The target is a HicA-family addiction module toxin from Cyanophyceae.

Target sequence: MPKLPRISGSEAVKALGRMGFYLDRQTGSHAVLKKPLVNESEEPCGEVVCVVPLHRELKTGTLAGVLKQAQVNPEEFISNL

Starting antibody Fv, numbered sequentially along each chain: VH: EVQLVQSGAEVKKPGASVKVSCKASGYTFTRYDIHWVRQAPGQGLEWIGGIVPYTGSTFYRRKFQGRVTMTADTSTSTVYMELSSLRSEDTAVYYCARDGRRRRWRFAYWGQGTLVTVSS VL: DVQVTQSPSSLSASVGDRVTITCRSSQSLLSSNGKSSLSWYLHKPGKAPQLLIYEASTRASGVPDRFSGSGSGTDFTLTISSLQPEDFATYYCQQDYLITTTFGQGTKVEIK

The predicted pose of the binder on its target:
């Protein structure tokens, strides 16, 4: 895993948005993001869901957990910052 | 100096598609996102979506999901927005705009606008 | 989606008047970095929009100091301290809080 930056929750949400996630809901201190999945036939086959804490600064372990939950390549995520 | 130069006006029939270009200059093309905003006659500004030229990733307002496609050509520093299945309510001036620093969607630089007219 | 609503829809004023325009958000725009994700634009027919204010209160480069922004969270105000003839335009607020951005419906400022 590449070295993850110390970024805010809102910055992480914006980067994930650039990667195809949409905001499903916000619960005050957390954003719930979803990205639809499609199979090889371009048919819907579920969703990836991740939860981003909306902290002023995310600890790198927290961000790593978000990216794992999102099933996102960390290097690709960094390129979307 | 930052410049965004858009393609010329288009007249289209309902059901057709339109593709508007936005050529960027005066900055490192891959470091900033390009957004598209439109204004229909008598209406306010409406954000359509944007593209990350570095990766080709796109993010669209849900209203336009399925009808809009944005692409970037880094070799020509040009972004394209294609809108399909046109209707009369898609008649508008379409602007490209560059986002601000530090992942902020504040638009200090705009193209000159492209009038797209959809009429039967 | 976060909605922003402007008031008034239009107004008439004279050169030299103090003009205030309000923008209200359906939810807080206070970002996790401590700044409100709210911008103001000026738009004249036939021209591209012009950024006036960002982060609620920061004036963009080259914008005259008669333009000021205030507010935080959900309630925001654009003030023109002394209206000039070139300020006849439509003004928009814009939120960029999370992964969408939306504009207010606009406020048309007409000079009497």
């Amino acid at each position: 895993m590449p070295k993850l930056p110390r970024i805010s929750g809102s910055e992480a949400v914006k980067a994930l948005g650039r990667m195809g996630f949409y905001l499903d809901r916000q619960t005050g201190s957390h954003a719930v993001l979803k990205k639809p999945l499609v199979n090889e036939s371009e048919e819907p086959c579920g969703e990836v869901v991740c939860v981003v804490p909306l902290h002023r600064e995310l600890k790198t372990g927290t961000l790593a957990g978000v990216l794992k939950q999102a099933q996102v390549n960390p290097e690709e995520f960094i390129s979307n910052l | 100096e930052v410049q965004l130069v858009q393609s010329g006006a288009e007249v289209k029939k309902p059901g057709a598609s339109v593709k508007v270009s936005c050529k960027a200059s005066g900055y490192t093309f891959t470091r900033y996102d390009i957004h598209w905003v439109r204004q229909a006659p008598g209406q306010g500004l409406e954000w359509i979506g944007g593209i990350v030229p570095y990766t080709g990733s796109t993010f669209y307002r849900r209203k336009f999901q399925g009808r809009v496609t944005m692409t970037a050509d880094t070799s020509t520093s040009t972004v394209y927005m294609e809108l399909s299945s046109l209707r009369s309510e898609d008649t508008a001036v379409y602007y490209c705009a560059r986002d601000g620093r530090r992942r902020r969607w504040r638009f200090a630089y705009w193209g000159q606008g492209t009038l797209v007219t959809v009429s039967s | 989606d976060v909605q922003v609503t402007q008031s008034p829809s239009s107004l008439s004023a004279s050169v030299g008047d103090r003009v205030t325009i309000t923008c209200r958000s359906s939810q807080s725009l206070l970002s996790s970095n401590g700044k409100s994700s709210l911008s103001w634009y000026l738009h004249k027919p036939g021209k591209a929009p012009q950024l006036l204010i960002y982060e609620a209160s920061t004036r963009a480069s080259g914008v005259p100091d008669r333009f000021s922004g205030s507010g935080s969270g959900t309630d925001f105000t654009l003030t023109i301290s002394s209206l000039q003839p070139e300020d006849f335009a439509t003004y928009y607020c814009q939120q960029d809080y999370l992964i969408t951005t939306t504009f207010g419906q606009g406020t048309k400022v007409e000079i009497k």

All structures and outcomes here are computed predictions, and none has been checked by experiment.

Q: Light-chain G34 grazes target R56, light-chain Y97 hydrogen-bonds to target Q26, and light-chain I99 rests against target V13, G17, Y22 and L23. What happens with G34E, Y97S and I99W together?

A: The variant is a poorer predicted binder, so the starting design remains the incumbent. No reliable binding arrangement emerges. Tryptophan may be too bulky for the isoleucine's site, but the other mutations could also be responsible.

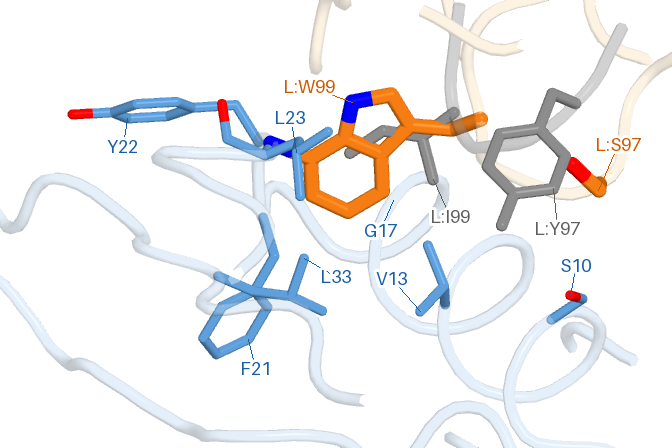
Light-chain I99W and Y97S near target S10, V13, Y22 and L23, with old side chains gray, new ones orange and target residues blue. Here and below, any dashes link polar atoms that lie close in one sampled model; the text goes by what most predictions agree on, which may be fewer bonds.

Q: Heavy-chain Y54, in CDR-H2, lies against target S79. Heavy-chain R103, in CDR-H3, forms a salt bridge with target E11 and touches L81. How do Y54R and R103V fare?

A: The predicted effect is large and positive, and this variant becomes the incumbent. R54 only brushes target S79 and N80, and V103 holds no steady contact, so their own contacts do not explain the gain. The binder may settle differently: heavy-chain R62 now hydrogen-bonds to the target L23 backbone, although heavy-chain R106 approaches the like-charged target K14.

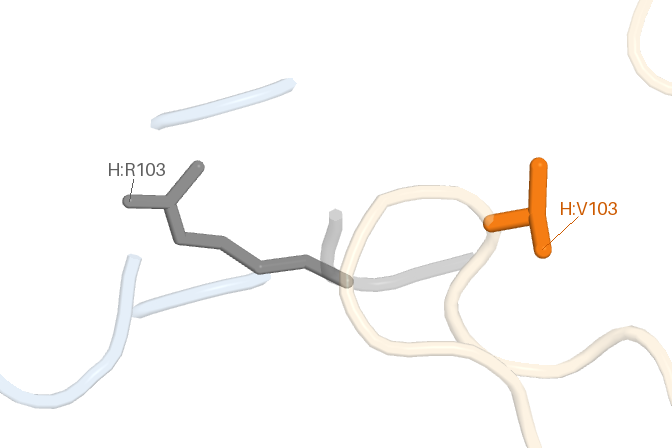
Heavy-chain R103V, with the old binder laid onto the new pose and no target residue near enough to draw.

Q: Light-chain I99, in CDR-L3, now covers target V13, K14, G17, Y22 and L23. What does I99S do?

A: It is predicted to be very harmful and is dropped. The antibody can no longer be placed with confidence, probably because small, polar serine cannot cover this largely hydrophobic patch.

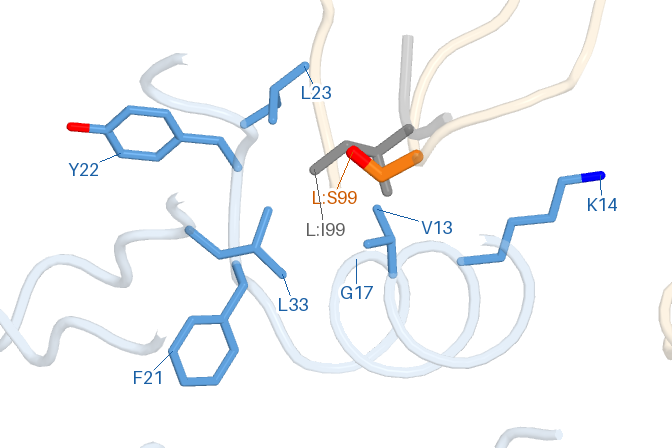
Light-chain I99S beside target V13, K14, G17, Y22 and L23.

Q: Heavy-chain D99, in CDR-H3, pairs with target R18 in the starting design but has no lasting target contact in the incumbent. What follows from D99I?

A: The result is a better predicted binder, and the mutation is kept. The isoleucine has no steady target contact either, so it probably acts by rearranging the loop. Heavy-chain R104 and R106 no longer crowd the positive target R18 and K14. Heavy-chain R102 now hydrogen-bonds to the target S79 backbone and lies against R18 despite their like charges, while heavy-chain R62 loses its bond.

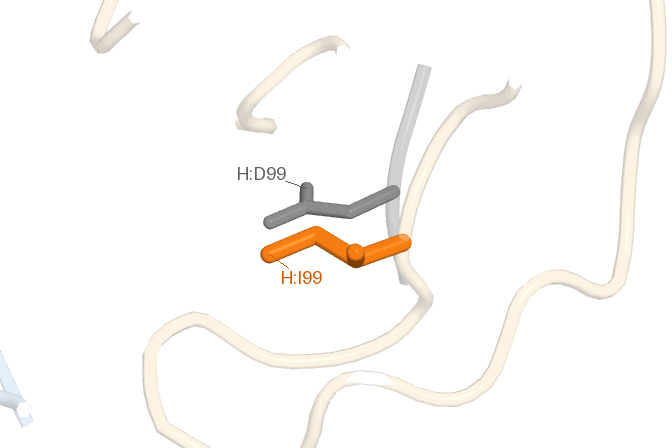
Heavy-chain D99I, with no target residue near enough to draw.

Q: Heavy-chain R102 contacts target R18, S79, N80 and L81, heavy-chain R104 forms a salt bridge with target E11, and light-chain Y97 now leans on target S10. What comes of R102Y, R104Y and Y97T?

A: Their predicted effect is strongly negative, and the incumbent stays. The modelled complex is too uncertain to show new contacts. Losing several interactions at once is a plausible cause, though no single mutation can be blamed.

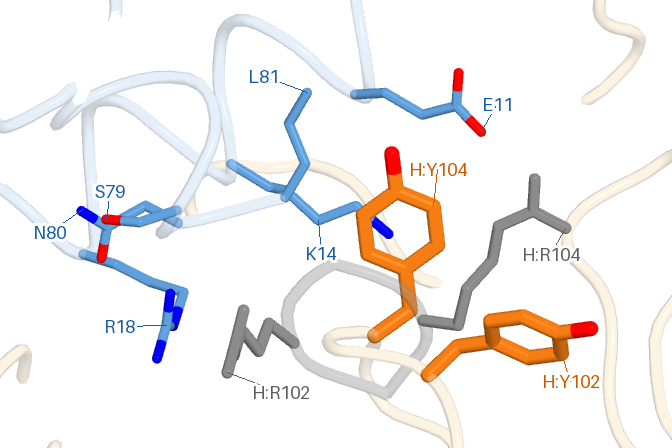
Heavy-chain R102Y and R104Y laid onto the earlier pose, near target E11, K14, R18, S79 and L81.

Q: Heavy-chain D33, in CDR-H1, forms a salt bridge with target R18, whose backbone hydrogen-bonds to heavy-chain S57 in CDR-H2. How does a variant with D33H and S57N compare?

A: It is a much poorer predicted binder and is set aside. No dependable pose is found. Histidine lacks the negative charge that complements R18, which makes D33H a suspect, but this pair alone cannot separate the two mutations.

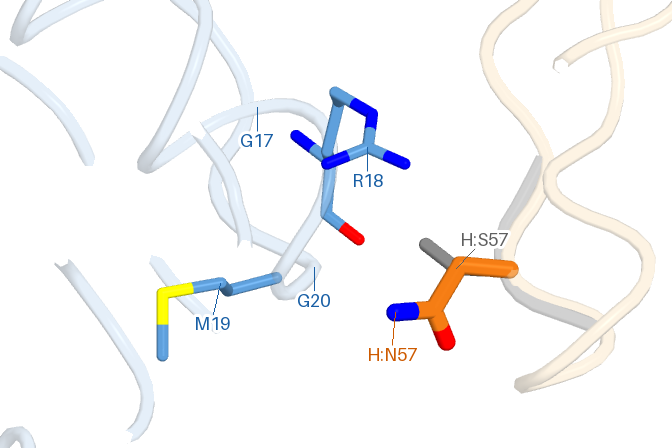
Heavy-chain S57N laid onto the earlier pose, beside target G17, R18, M19 and G20.

Q: Heavy-chain S57 bonds to the target R18 backbone, heavy-chain V103 now touches target E11, K14, A15 and L81, and light-chain I99 covers the patch around target V13. What about S57N, V103R and I99L?

A: Together they are predicted to be helpful, and all are carried forward. N57 keeps the backbone bond, R103 lies against target E11 and L81, and L99 covers target V13, K14, G17 and Y22. Heavy-chain F59 gains target G17 and light-chain L98 gains target K14 and L23, which may outweigh the lost salt bridge between light-chain D96 and K14. That N57 is acceptable here points further toward D33H as the previous variant's problem.

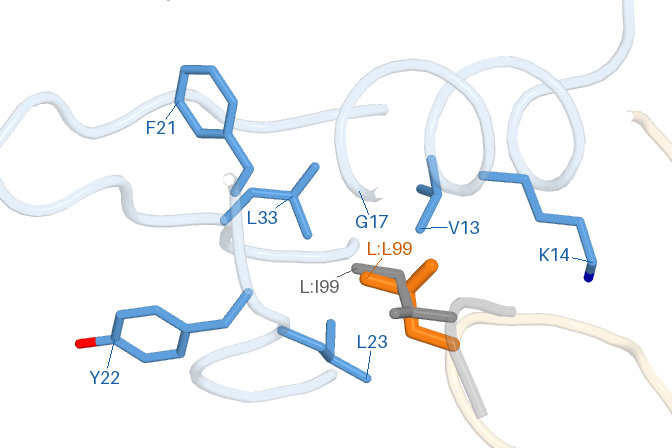
Light-chain I99L among target V13, K14, G17, Y22 and L23.

Q: Heavy-chain R104 forms a salt bridge with target E11. What is the effect of R104G alone?

A: It is predicted to be harmless but no real help, so the incumbent stands. Glycine only skims target K14, and heavy-chain R103 leaves target L81. Meanwhile heavy-chain D33 fits closer to target R18, and heavy-chain R54 bonds to target N80. The salt bridge appears dispensable, as charge pairs exposed to water often are.

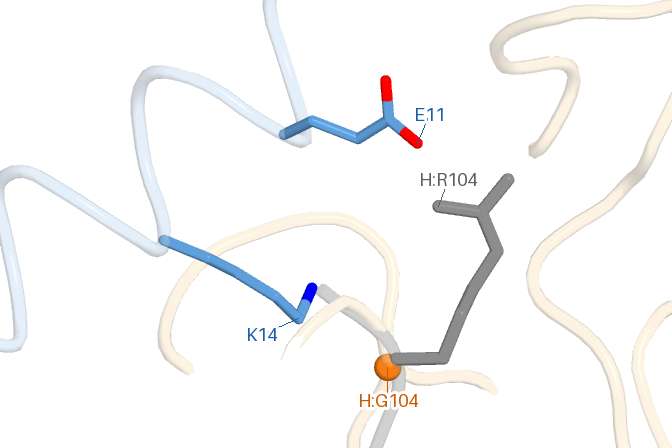
Heavy-chain R104G near target E11 and K14.

Q: Light-chain S31, in CDR-L1, hydrogen-bonds to target S8 and S10, while heavy-chain R104 still pairs with target E11. Where do S31L and R104E lead?

A: They give a poorer predicted binder, and neither is kept. E104 hardly reaches target K14, and L31 makes a backbone hydrogen bond to target R56. Light-chain S32 picks up target I7 and R56, suggesting a shifted loop. The cost may come from losing the serine's bonds, from placing an acid near target E11, or both.

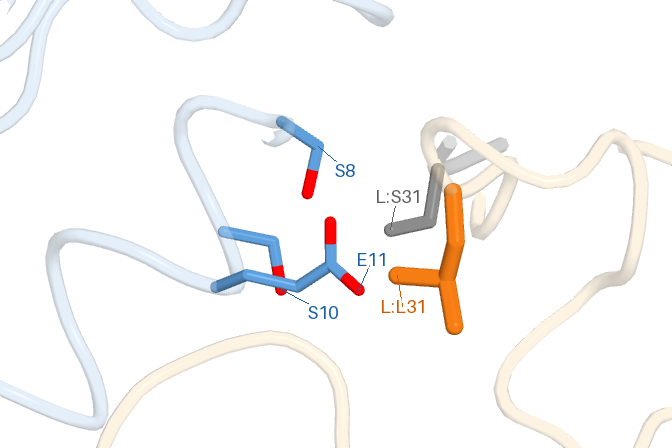
Light-chain S31L beside target S8, S10 and E11.

Q: Heavy-chain R102 lies against target R18 and L81 and bonds to the backbones of S79 and L81. Light-chain L30 touches target R56. What do R102Q and L30D do?

A: The predicted effect is neutral, and the incumbent is retained. Q102 has no persistent target contact, whereas D30 stays against R56 and adds a salt bridge. A loss and a gain may cancel, or both may matter little.

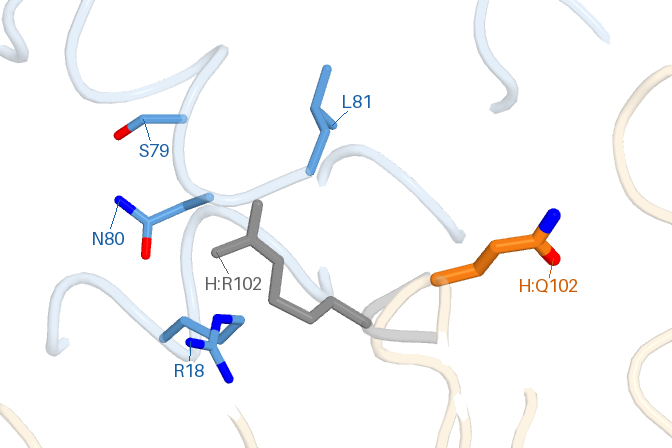
Heavy-chain R102Q near target R18, S79, N80 and L81.

Q: Heavy-chain T55, in CDR-H2, makes only glancing contact with target R18, and heavy-chain R104 pairs with target E11. How do T55N and R104S turn out?

A: This variant is a better predicted binder and takes over as the incumbent. N55 hydrogen-bonds to the R18 backbone and heavy-chain D33 sits more snugly against that arginine, while S104 just brushes target K14. Since removing the R104 side chain earlier changes little, the new backbone bond is the likelier source of the gain, though T55N is not tested alone.

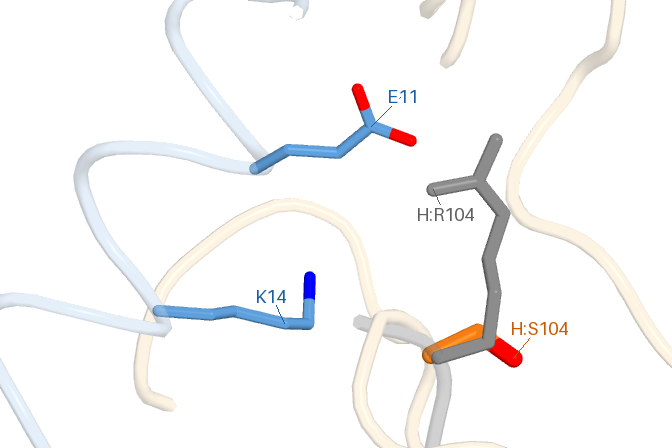
Heavy-chain R104S near target E11 and K14.

Q: Heavy-chain R102 bonds to target R18, S79 and L81, heavy-chain S104 grazes target K14, and light-chain L98 nestles against target S10, V13, L23 and L54. What results from R102S, S104E and L98F?

A: The combination is predicted to be very harmful and is discarded. S102 keeps only a bond to the L81 backbone, E104 remains marginal, and F98 retains the leucine's partners while adding target Q26. Elsewhere, heavy-chain F59 and W105 lose their packing against target R18 and K14, and light-chain L30 leaves target R56. The larger ring or the altered CDR-H3 may disturb the overall fit.

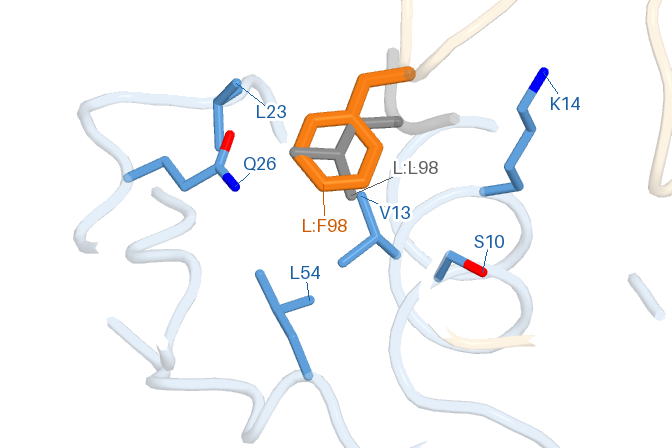
Light-chain L98F among target S10, V13, L23, Q26 and L54.

Q: Heavy-chain R54 lightly touches target S79, and light-chain L99 covers target V13, K14, G17 and Y22. What happens with R54K and L99I?

A: Predicted binding is about the same, so the incumbent holds. K54 stays peripheral, I99 covers the same patch plus target L23, and heavy-chain R103 regains target L81. Both mutations preserve charge and approximate size, which probably explains the tolerance.

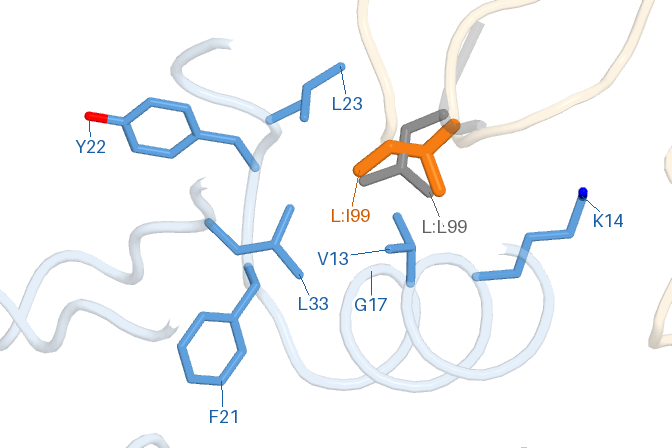
Light-chain L99I beside target V13, K14, G17, Y22 and L23.

Q: Light-chain S32 hydrogen-bonds to target E11, and light-chain L99 sits on the patch around target V13. How do S32P and L99D fare?

A: The predicted effect is large and negative, and both are dropped. P32 rests against target R56, and D99 touches only target L23, bonding to its backbone. Light-chain S31 loses its bonds to target S8 and S10. Aspartate probably leaves the hydrophobic patch poorly covered, and proline may distort CDR-L1.

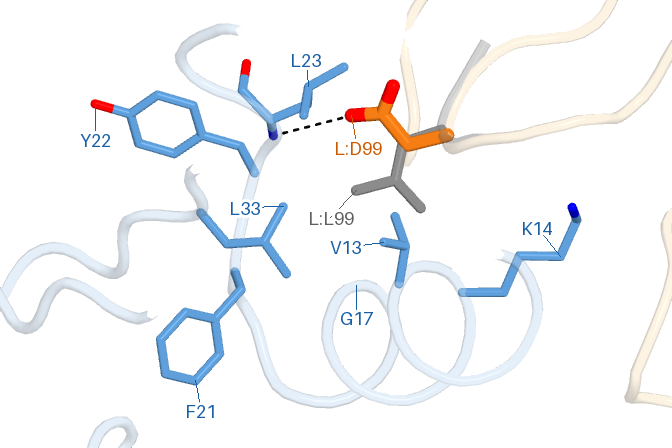
Light-chain L99D near target V13, G17, Y22 and L23.

Q: At the same light-chain positions, facing target E11 and the V13 patch, what do S32H and L99E bring?

A: They are predicted to be harmful, and the incumbent stays. H32 touches E11 without the hydrogen bond. E99 lies against target V13, Y22 and L23 and bonds to the L23 backbone, but light-chain L98 loses target L23 and L54. Glutamate's longer chain may preserve more packing than aspartate, while its charge probably still suits the patch poorly.

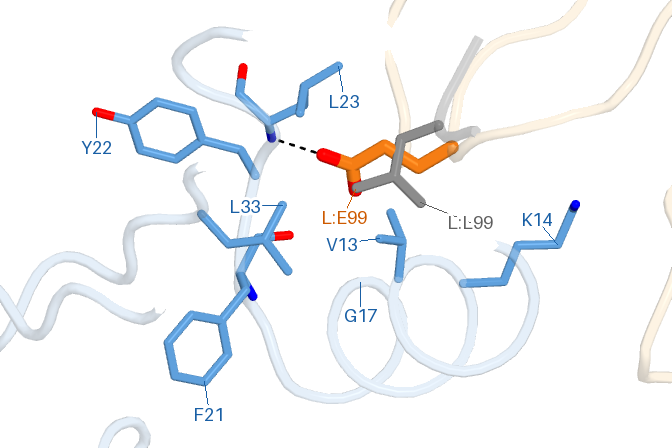
Light-chain L99E near target V13, G17, Y22 and L23.

Q: Heavy-chain R101 has no stable target contact, heavy-chain S104 skims target K14, and light-chain S31 bonds to target S8 and S10. What is the effect of R101K, S104L and S31N?

A: The variant is a much poorer predicted binder and is not kept. N31 preserves the serine's bonds, and neither K101 nor L104 steadily touches the target. Heavy-chain R103 loses target E11, while light-chain L98 gains a backbone bond to target K14. These modest shifts do not explain so large a drop.

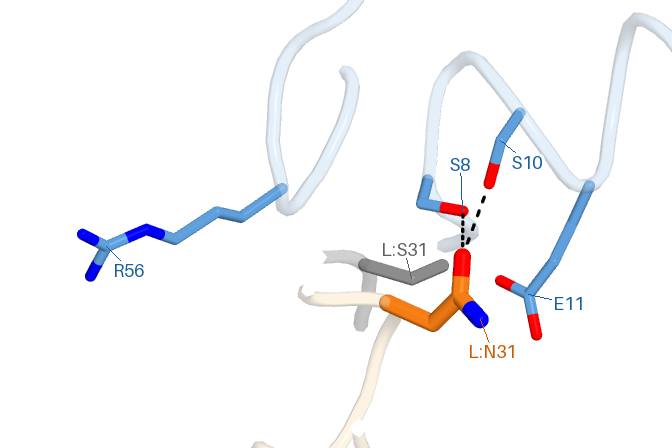
Light-chain S31N near target S8, S10, E11 and R56.

The best design overall carries heavy-chain Y54R, T55N, S57N, D99I and R104S with light-chain I99L, and heavy-chain position 103 is back to arginine. It is a far better predicted binder than the start, with a confidently modelled interface.

Final sequences: VH: EVQLVQSGAEVKKPGASVKVSCKASGYTFTRYDIHWVRQAPGQGLEWIGGIVPRNGNTFYRRKFQGRVTMTADTSTSTVYMELSSLRSEDTAVYYCARIGRRRSWRFAYWGQGTLVTVSS VL: DVQVTQSPSSLSASVGDRVTITCRSSQSLLSSNGKSSLSWYLHKPGKAPQLLIYEASTRASGVPDRFSGSGSGTDFTLTISSLQPEDFATYYCQQDYLLTTTFGQGTKVEIK

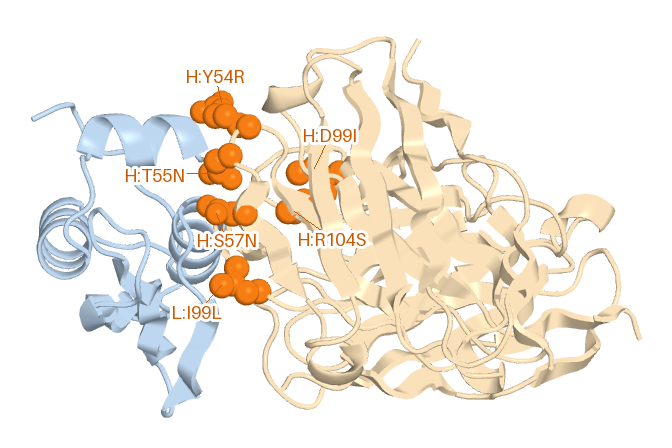
The whole final complex, with the target pale blue, the binder pale orange and side chains that differ from the start as orange spheres.

The predictions favor a binder that surrounds the target helix running from S10 to M19. At target R18, they favor an acid at heavy-chain 33 for the charge, heavy-chain V52 and F59 for packing, and hydrogen-bonding side chains such as asparagine at heavy-chain 55 and 57 for the backbone. Heavy-chain R102 reaches target S79 and L81, while heavy-chain R103 and W105 lie against target E11 and K14. Within that loop, isoleucine is preferred to aspartate at heavy-chain 99, and a small residue suffices at 104.

On the hydrophobic surface around target V13, Y22 and L23, the predictions favor medium-sized aliphatic side chains: leucine at light-chain 98 and leucine or isoleucine at 99. Serines at light-chain 31 and 32 suit the polar target residues S8, S10 and E11.

The clearest thing to avoid is serine at light-chain 99. Acids or tryptophan there, phenylalanine at light-chain 98, replacements for light-chain S31 or S32, histidine at heavy-chain 33, and glutamate or leucine at heavy-chain 104 also accompany poorer predicted binding, though each is seen only alongside other mutations.